Interviewer: What chemical problem does this site on a betaproteobacterial CoA-binding protein pose for a minibinder, given these sequences?

Target: MNSTEIPRLLRECRTIAVVGLSPKPHRDSHAVAHYLQAHGYRIIPVNPNAREVLGETAYASLAEAARHATIDLVDVFRHSEEVPPVVDEAIAIGARAVWLQLGIEHEAAAARARAAGLQVVQDRCIKIEHAALAARGLL

Starting binder: DDDDDDDDDDFDRDRDQRRREARQLIRYYERRFRGGAGDRREAIEELLRIFYAIFDDDPEAYELLLEFLLRFQ

Predicted structure:
Amino acid sequence: MNSTEIPRLLRECRTIAVVGLSPKPHRDSHAVAHYLQAHGYRIIPVNPNAREVLGETAYASLAEAARHATIDLVDVFRHSEEVPPVVDEAIAIGARAVWLQLGIEHEAAAARARAAGLQVVQDRCIKIEHAALAARGLL
Amino acid sequence: DDDDDDDDDDFDRDRDQRRREARQLIRYYERRFRGGAGDRREAIEELLRIFYAIFDDDPEAYELLLEFLLRFQ
């Protein structure tokens, strides 16, 4: 994924599944999801240990979440070694993009997602990217 | 250190995550700081607004911002 495609992705996405979204307000995943929700995105929490986060029903898996909403982008808060099954589910549900947060990379899984037609961002915080682009009027 | 008691499937980064976010933001602006004076001024104003909104209570993030700004004084 290159920087010229990210503004379009963020302008066009509506519904973002956040995998590993913590119900605890001080966790990075929660702060990021809260930011996105405050900026017009629908957030779908994916966390088998939660029932609700940020006023949204939480689901145990992407497959379950996808039965209740069309998911445009999958934002991933998982250790890098846990990324492959999440990416495979993102491909299976037909998401447009997978976003691996800061400190999270898995090139083999990213290559599979790209080969399946998904856009992939790795090792970046979506909150920071959105804020910088919005400040420049590119969203 | 963070707790991980009842959120086993809940990924969270350690205390370095805020520093990484700050670096991502700063790098986004680094190329613009090498431009002309007007572009640099606009970039600094944008960066400070975003930085204040996101990193309000984070002294380590402000240290990174200061180090960056001092490189271009």
């Amino acid at each position: 994924m290159n920087s010229t495609e990210i503004p379009r992705l963020l302008r066009e996405c509506r519904t973002i599944a956040v995998v590993g979204l913590s119900p605890k307000p001080h966790r990075d995943s929660h702060a990021v999801a809260h930011y996105l929700q405050a900026h017009g995105y629908r957030i779908i929490p994916v966390n088998p240990n939660a029932r609700e986060v940020l006023g949204e029903t939480a689901y145990a898996s992407l497959a379950e979440a996808a039965r209740h909403a069309t998911i445009d982008l999958v934002d991933v808060f998982r250790h890098s070694e846990e990324v492959p099954p999440v990416v495979d589910e993102a491909i299976a549900i037909g998401a447009r993009a997978v976003w691996l947060q800061l400190g999270i990379e898995h090139e083999a899984a990213a290559a599979r997602a790209r080969a399946a037609g998904l856009q992939v961002v790795q090792d970046r915080c979506i909150k920071i990217e959105h804020a910088a682009l919005a400040a420049r009027g590119l969203l | 250190d963070d707790d991980d008691d009842d959120d086993d499937d809940d990924f969270d980064r350690d205390r370095d995550q805020r520093r990484r976010e700050a670096r991502q933001l700063i790098r986004y602006y680094e190329r613009r700081f090498r431009g002309g004076a007007g572009d640099r001024r606009e970039a600094i104003e944008e960066l400070l607004r975003i930085f204040y909104a996101i990193f309000d209570d984070d002294p380590e993030a402000y240290e990174l911002l200061l180090e960056f700004l001092l490189r271009f004084q």

Designer: It mixes nonpolar and charged surface. The target's Leu102, Ile128 and Ala131 offer hydrophobic packing, while Asp28, Lys127 and Glu129 carry charges that are costly to bury without partners. The binder approaches with two helices and an acidic N-terminal loop. All structures and binding effects here are computed, with none measured in a laboratory.

Interviewer: How does the binder fare with p.Asp3Glu + p.Gln17Leu + p.Phe55Met?

Designer: Predicted binding is weaker than for the starting design, which remains the running best. There, Gln17 in helix 1 lies against the target's Asp28 and Leu102, Phe55 meets Ile128, and Asp3 has no lasting partner. Leucine may be a poor neighbour for a carboxylate, but the variant cannot be placed reliably, so the cause is uncertain.

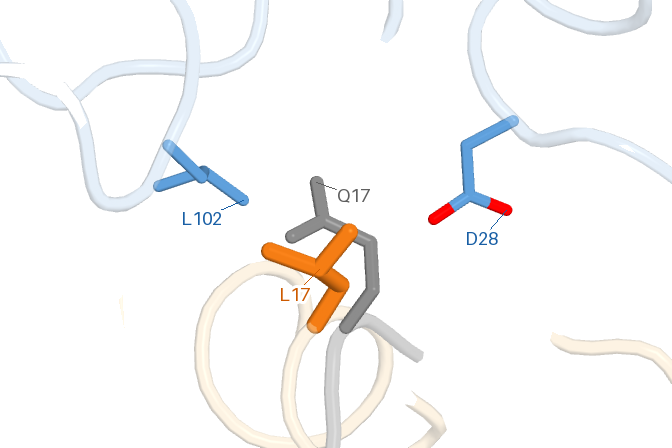
The binder's p.Gln17Leu near target Asp28 and Leu102, with the old side chain gray, the new one orange and target residues blue. Each close-up shows one of several predicted models, with close polar atoms joined by dashes; some don't hold up in repeat predictions, and the text doesn't count them.

Interviewer: What about p.Asp7Pro + p.Glu21Ile + p.Glu46Gln?

Designer: It underperforms in silico, and its position on the target is uncertain. Glu21 in helix 1 normally forms a salt bridge with the target's Lys127, which isoleucine cannot do. Asp7's contact with target Pro23 is also at stake, while Glu46 only grazes the site.

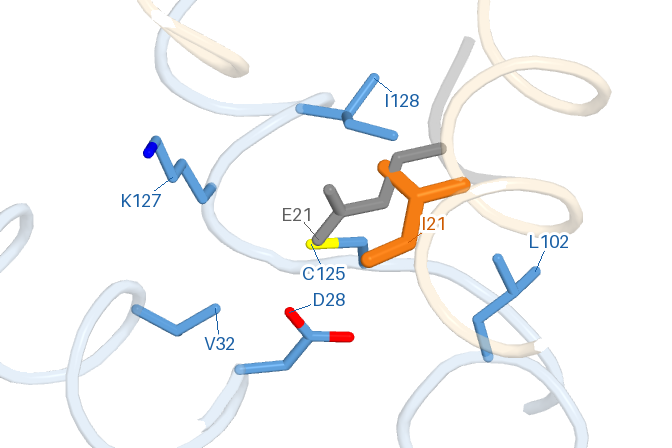
The change p.Glu21Ile among target residues including Asp28, Lys127 and Ile128.

Interviewer: And p.Asp3Gln + p.Gln24Ile + p.Ile50Val?

Designer: This is expected to be a weaker binder, with no dependable placement. Gln24 in helix 1 hydrogen-bonds to the backbone of the target's Cys125, and an isoleucine side chain cannot. Valine also shortens helix 2's reach toward target Ala131 and Ala135. Either could matter.

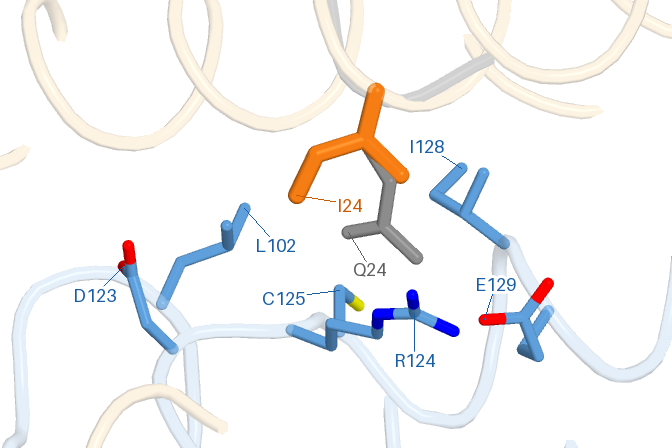
The change p.Gln24Ile, laid onto the earlier pose, near target Arg124, Cys125 and Ile128.

Interviewer: What does p.Tyr28Leu do alone?

Designer: Predicted binding is much stronger, and this becomes the running best. Tyrosine at this helix 1 position rests on the target's Ala132, Leu133 and Arg136, whereas leucine rests on Glu129. The binder's Arg32 loses its packing on Arg136, and its Phe55 leaves Ile128. Those losses don't explain the gain, though a smaller side chain may let the helix settle better.

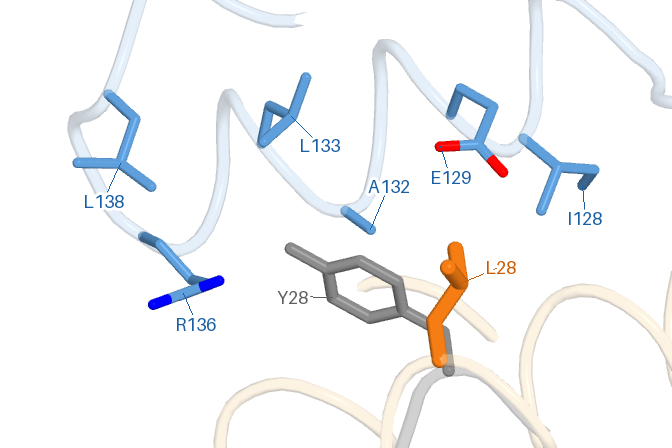
The change p.Tyr28Leu beside target Glu129, Ala132, Leu133 and Arg136.

Interviewer: With Leu28 in place, what comes of p.Glu63Arg?

Designer: Predicted binding is essentially unchanged, so Glu63 stays. Neither side chain at this helix 3 position engages the target. Elsewhere, the binder's Arg13 comes near the like-charged target Arg27, with no evident cost.

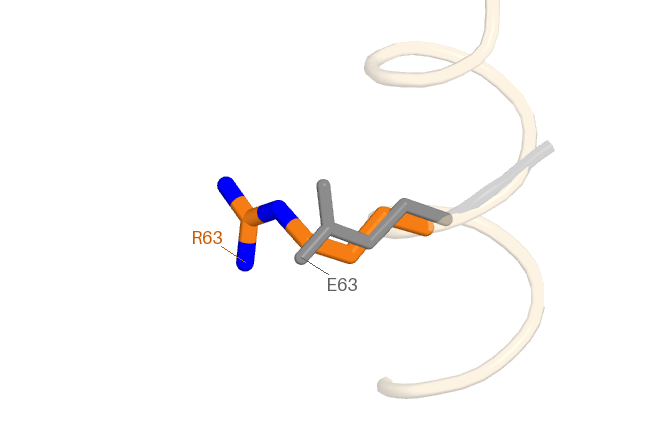
The change p.Glu63Arg, with no target residue close enough to draw.

Interviewer: How about p.Arg20Ala + p.Leu28Val + p.Ile54Val?

Designer: The design underperforms badly in silico. Every side chain shrinks. Ala20 only brushes the target's Leu102, where arginine packs, and Val28 hardly reaches Glu129. In helix 2, Val54 keeps target Lys127 but loses Tyr35 and Ile128. Thinner packing probably accounts for the drop, though the shares cannot be separated.

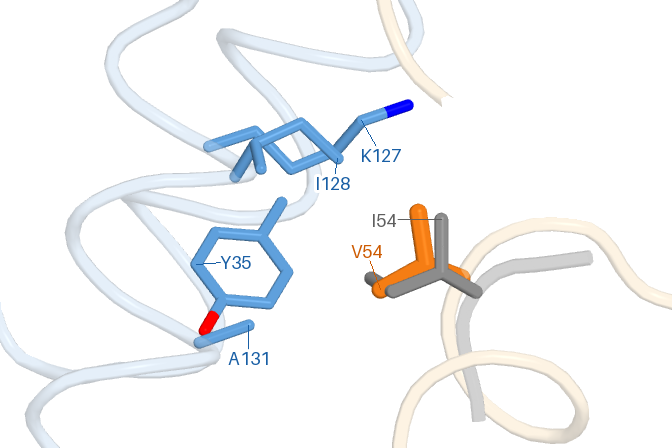
The change p.Ile54Val near target Tyr35, Lys127, Ile128 and Ala131.

Interviewer: What happens with p.Asp7Gln + p.Asp8Tyr + p.Leu25Trp?

Designer: It is expected to be a much weaker binder, and no trustworthy arrangement emerges. Neither loop aspartate holds the target in the running best, but Leu25 in helix 1 sits on the target's Ile128. Tryptophan may be too bulky there.

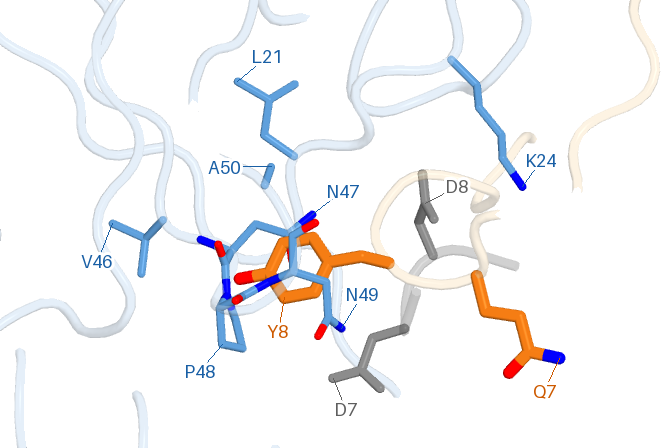
The changes p.Asp8Tyr + p.Asp7Gln, laid onto the earlier pose, near target Lys24, Asn47 and Asn49.

Interviewer: And p.Asp7Thr + p.Glu21Tyr + p.Gln24Asp?

Designer: Predicted binding is far weaker, with the placement unresolved. Tyrosine removes the charge that pairs Glu21 with the target's Lys127. Gln24 hydrogen-bonds to both the Cys125 backbone and Glu129 of the target, whereas aspartate is shorter, lacks the amide donor and could repel Glu129. These seem likelier causes than the unengaged position 7.

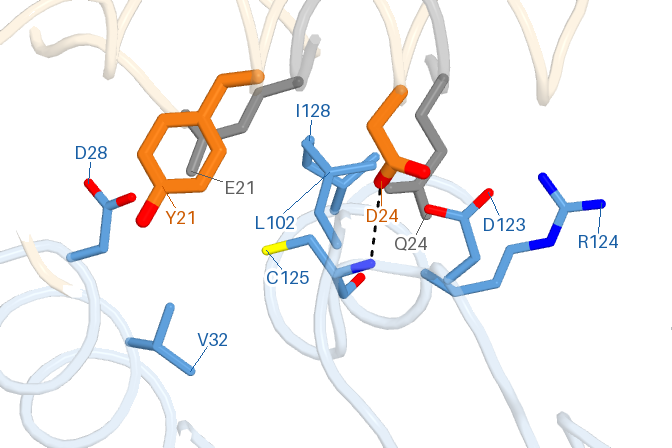
The changes p.Gln24Asp + p.Glu21Tyr near target Leu102, Arg124, Cys125 and Ile128.

Interviewer: Where does p.Asp7Glu + p.Glu21Gly + p.Ile50Arg land?

Designer: It underperforms by a wide margin in silico and cannot be positioned with confidence. Glycine removes Glu21's side chain, which meets target Lys127 and Ile128, and may loosen helix 1. Arginine brings a long, charged group to where Ile50 covers the target's nonpolar Ala131 and Ala135. Both are plausible liabilities.

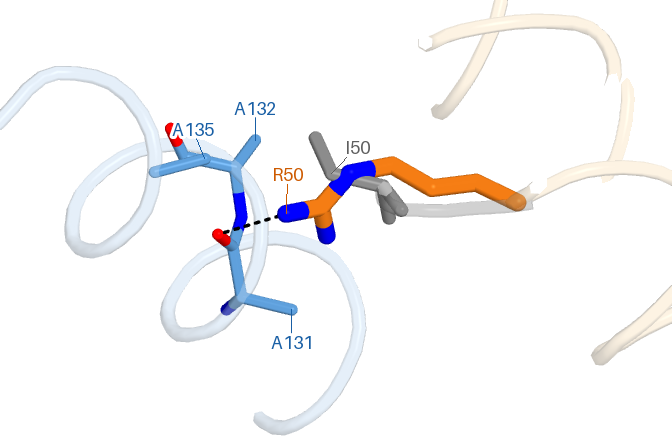
The change p.Ile50Arg opposite target Ala131, Ala132 and Ala135.

Interviewer: What is the effect of p.Arg40Lys?

Designer: It performs about the same in silico and is not kept. This helix 2 position stays positive and has no steady partner either way. The pose does move, bringing the binder's Arg32 back against target Arg136.

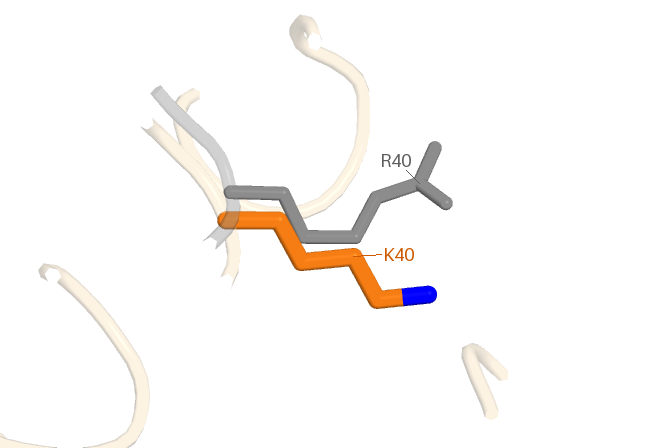
The change p.Arg40Lys, with no target residue within drawing range.

Interviewer: How does p.Arg13Gln + p.Gln17Arg + p.Ile50Leu compare?

Designer: It outperforms the running best in silico and replaces it. Gln17 simply lies against the target's Asp28, but Arg17 forms a salt bridge with it, hydrogen-bonds to Gln101 and packs on Leu102. Gln13 rests on target Arg27, where arginine has no steady contact, and Leu50 still covers Ala131 and Ala135. The binder's Glu21 loses its bridge to Lys127. Arg17 looks the likeliest contributor, but it is not isolated.

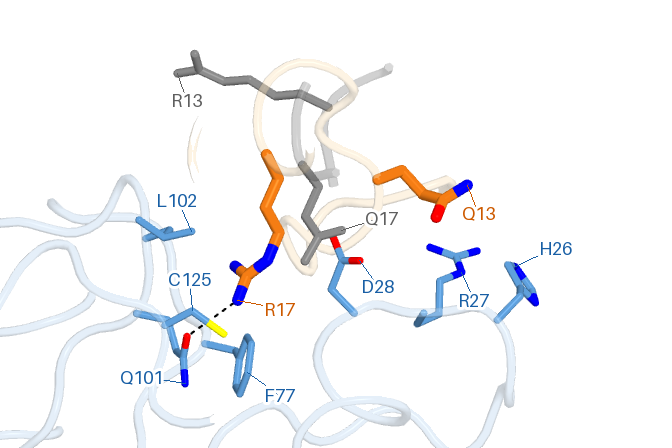
The changes p.Gln17Arg + p.Arg13Gln near target Arg27, Asp28, Gln101 and Leu102.

Interviewer: From there, what about p.Asp8Val + p.Asp9Asn + p.Leu25Phe?

Designer: Predicted binding is much weaker, and the model gives no reliable complex. Asp8 now pairs with the target's Arg27, which valine cannot match, while Asp9 only skims His79. Phenylalanine puts a ring where Leu25 meets target Ile128, so either lost charge or crowding could be responsible.

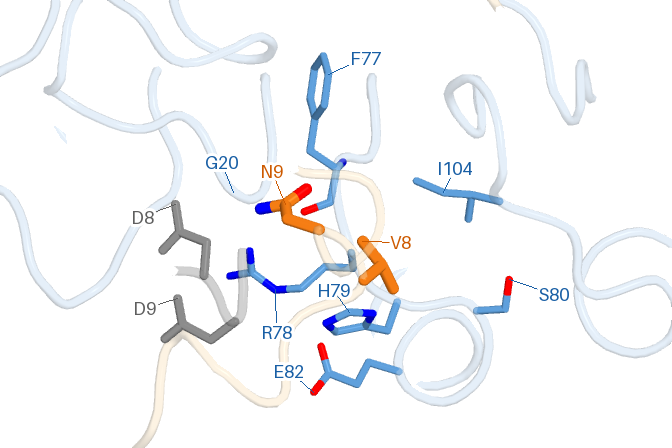
The changes p.Asp8Val + p.Asp9Asn, laid onto the earlier pose, near target Phe77, Arg78 and His79.

Interviewer: And p.Asp3Ala?

Designer: It is expected to bind about equally well, so the running best stands. Neither aspartate nor alanine at this loop position makes lasting contact with the target.

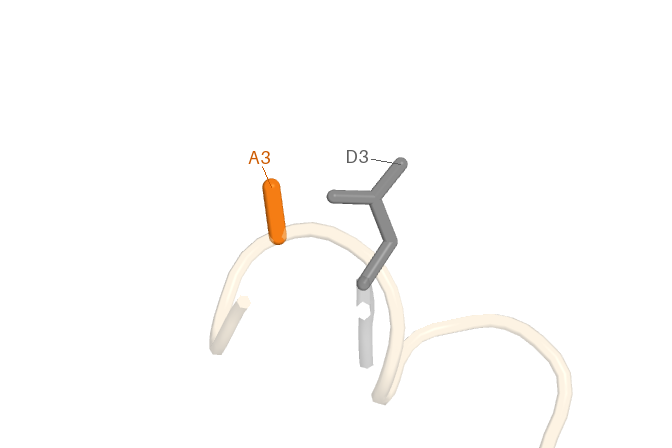
The change p.Asp3Ala, with the old binder laid onto the new pose and no target residue near enough to draw.

Interviewer: What follows from p.Asp8Leu + p.Arg19Val + p.Leu66Arg?

Designer: Predicted binding hardly moves, and the changes are left behind. Positions 19 and 66, in helices 1 and 3, stay off the interface. Leu8 gives up the salt bridge to target Arg27, so that bridge appears dispensable. This shifts suspicion toward Phe25 in the earlier design that also replaces Asp8.

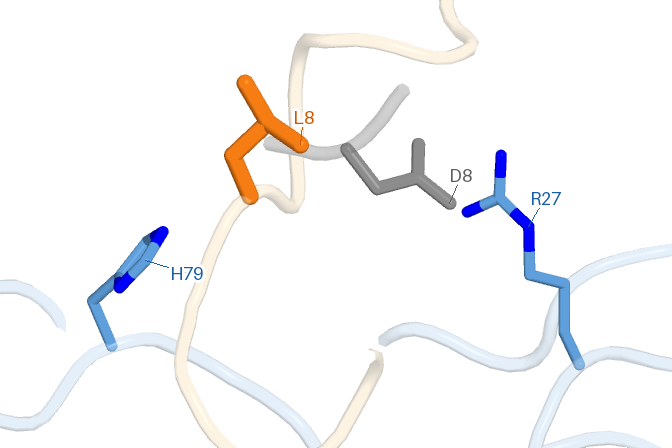
The change p.Asp8Leu near target Arg27 and His79.

Interviewer: How does p.Leu25Tyr + p.Tyr29Phe + p.Glu46Leu do?

Designer: This is expected to be a far weaker binder, with no convincing placement. Tyr29 and Glu46 only brush the region around the target's Ala135 and Arg136, while Leu25 packs against Ile128. Tryptophan, phenylalanine and tyrosine at 25 all accompany large drops, suggesting limited room, although each comes with other changes.

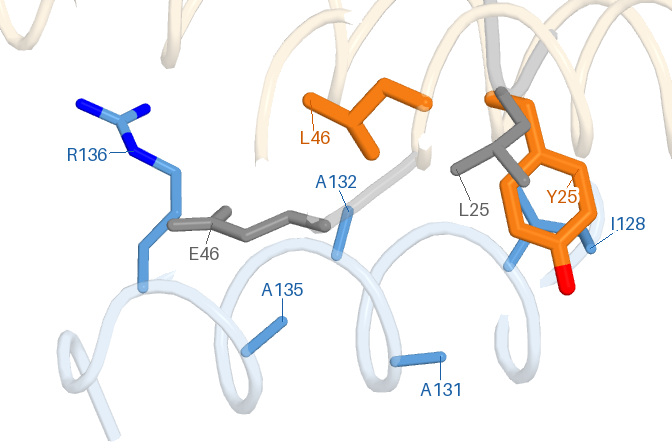
The changes p.Leu25Tyr + p.Glu46Leu, laid onto the earlier pose, near target Ile128, Ala135 and Arg136.

Interviewer: What about p.Arg18His + p.Gln24Glu + p.Leu50Ile?

Designer: It underperforms heavily in silico. Position 18 stays unengaged and Ile50 keeps the same alanine partners, which points to position 24. Glutamate is close to glutamine in shape but cannot donate its hydrogen bonds. Those to target Cys125 and Glu129 disappear, and Glu24 lies on Leu102 instead. The binder shifts, and its Arg17 loses Gln101 and Leu102 while nearing the positive Lys127. New salt bridges from binder Arg20 to Asp28 and Glu21 to Lys127 evidently do not compensate.

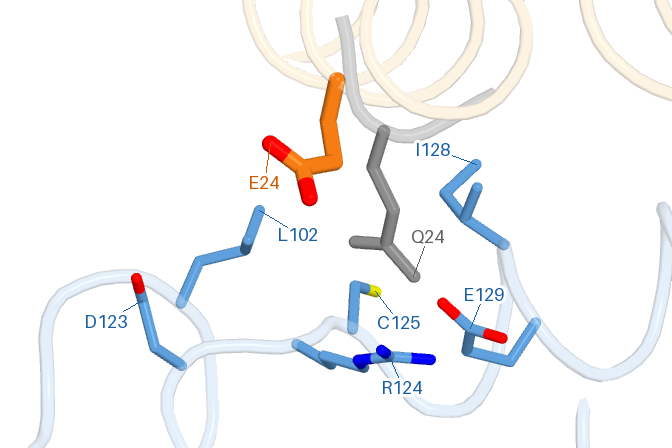
The change p.Gln24Glu among target Leu102, Arg124, Cys125, Ile128 and Glu129.

Interviewer: What does p.Asp1Asn do?

Designer: Predicted binding stays about level, and Asp1 is retained. The tip of the loop has no steady hold on the target, charged or neutral.

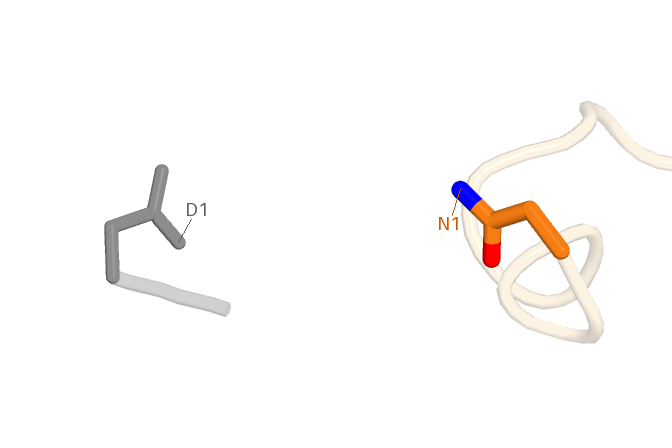
The change p.Asp1Asn, with the old binder laid onto the new pose and no target residue close enough to show.

Interviewer: And p.Glu46Gln + p.Ala53Glu + p.Ile54Phe?

Designer: This is expected to be a stronger binder and becomes the running best. All three sit in helix 2. In the preceding best, Ile54 packs only on the target's Ile128, while Phe54 spreads across Tyr35, Lys127, Ile128 and Ala131. Gln46 packs on target Ala135 and hydrogen-bonds to its backbone, where glutamate makes only glancing contact. Position 53 stays unengaged. The binder's Glu21 regains Lys127 and meets Cys125, while Leu50 loses Ala135. The ring and the amide may both help, though Gln46 also appears in an earlier, weaker design.

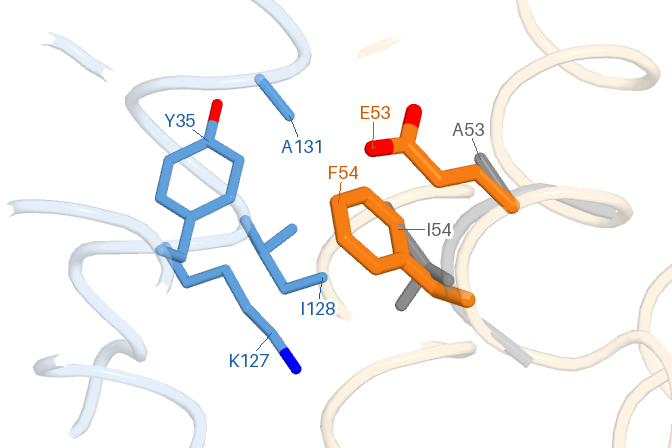
The changes p.Ile54Phe + p.Ala53Glu near target Tyr35, Lys127, Ile128 and Ala131.

Interviewer: How does p.Asp3Ala + p.Asp6Glu + p.Arg49Ala fare?

Designer: It is on a par with the running best in silico and is not adopted. Position 3 stays free, either acid at 6 grazes the target's Asn49, and Ala49 in helix 2 gives up only a faint touch on Ala135. The binder's Leu28 gains contact with Ile128, to no clear benefit.

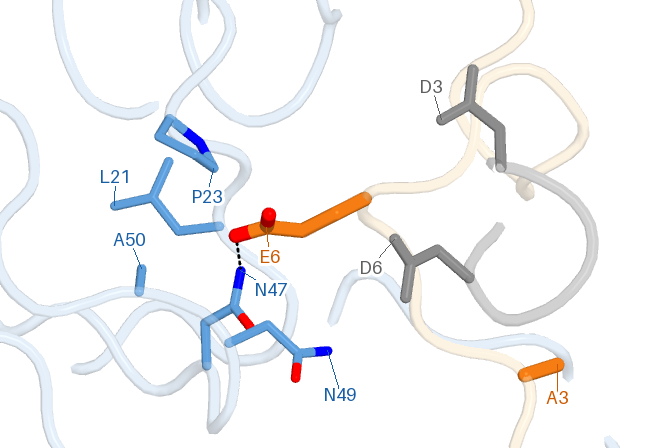
The changes p.Asp6Glu + p.Asp3Ala, with the old binder laid onto the new pose, near target Pro23, Asn47 and Asn49.

Interviewer: Which design is best overall?

Designer: The one carrying p.Arg13Gln + p.Gln17Arg + p.Tyr28Leu + p.Glu46Gln + p.Ile50Leu + p.Ala53Glu + p.Ile54Phe. Its predicted binding is far stronger than the start's, and its interface is modelled with confidence.

Final binder: DDDDDDDDDDFDQDRDRRRREARQLIRLYERRFRGGAGDRREAIEQLLRLFYEFFDDDPEAYELLLEFLLRFQ

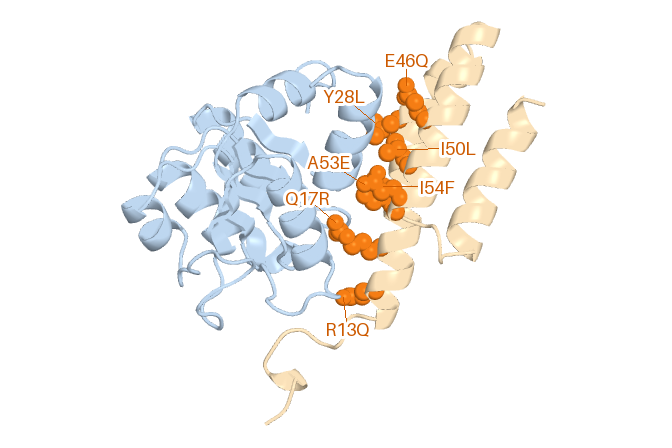
The whole final complex, with the target pale blue, the binder pale orange and side chains that differ from the start as orange spheres.

Interviewer: So what does this target want from a binder?

Designer: The predictions favor hydrophobic packing around the target's Ile128, bordered by well-matched polar groups. On helix 1, that means arginine at 17 for target Asp28 and Gln101, a long side chain at 20 over Leu102, glutamate at 21 near Lys127, and glutamine at 24 for the Cys125 backbone and Glu129. Leucine suits 25 and 28, and its advantage over tyrosine at 28 is the only gain traced to a single change. On helix 2, they favor an amide at 46 for target Ala135, an aliphatic residue at 50 over Ala131, and phenylalanine at 54 reaching Tyr35.

With the caution that these come from combined changes, the predictions argue against aromatic rings at 25, acids or isoleucine at 24, replacing Glu21, arginine at 50, and shrinking 20, 28 and 54 together. Changes at the loop's tip and the tested helix 3 positions make little predicted difference.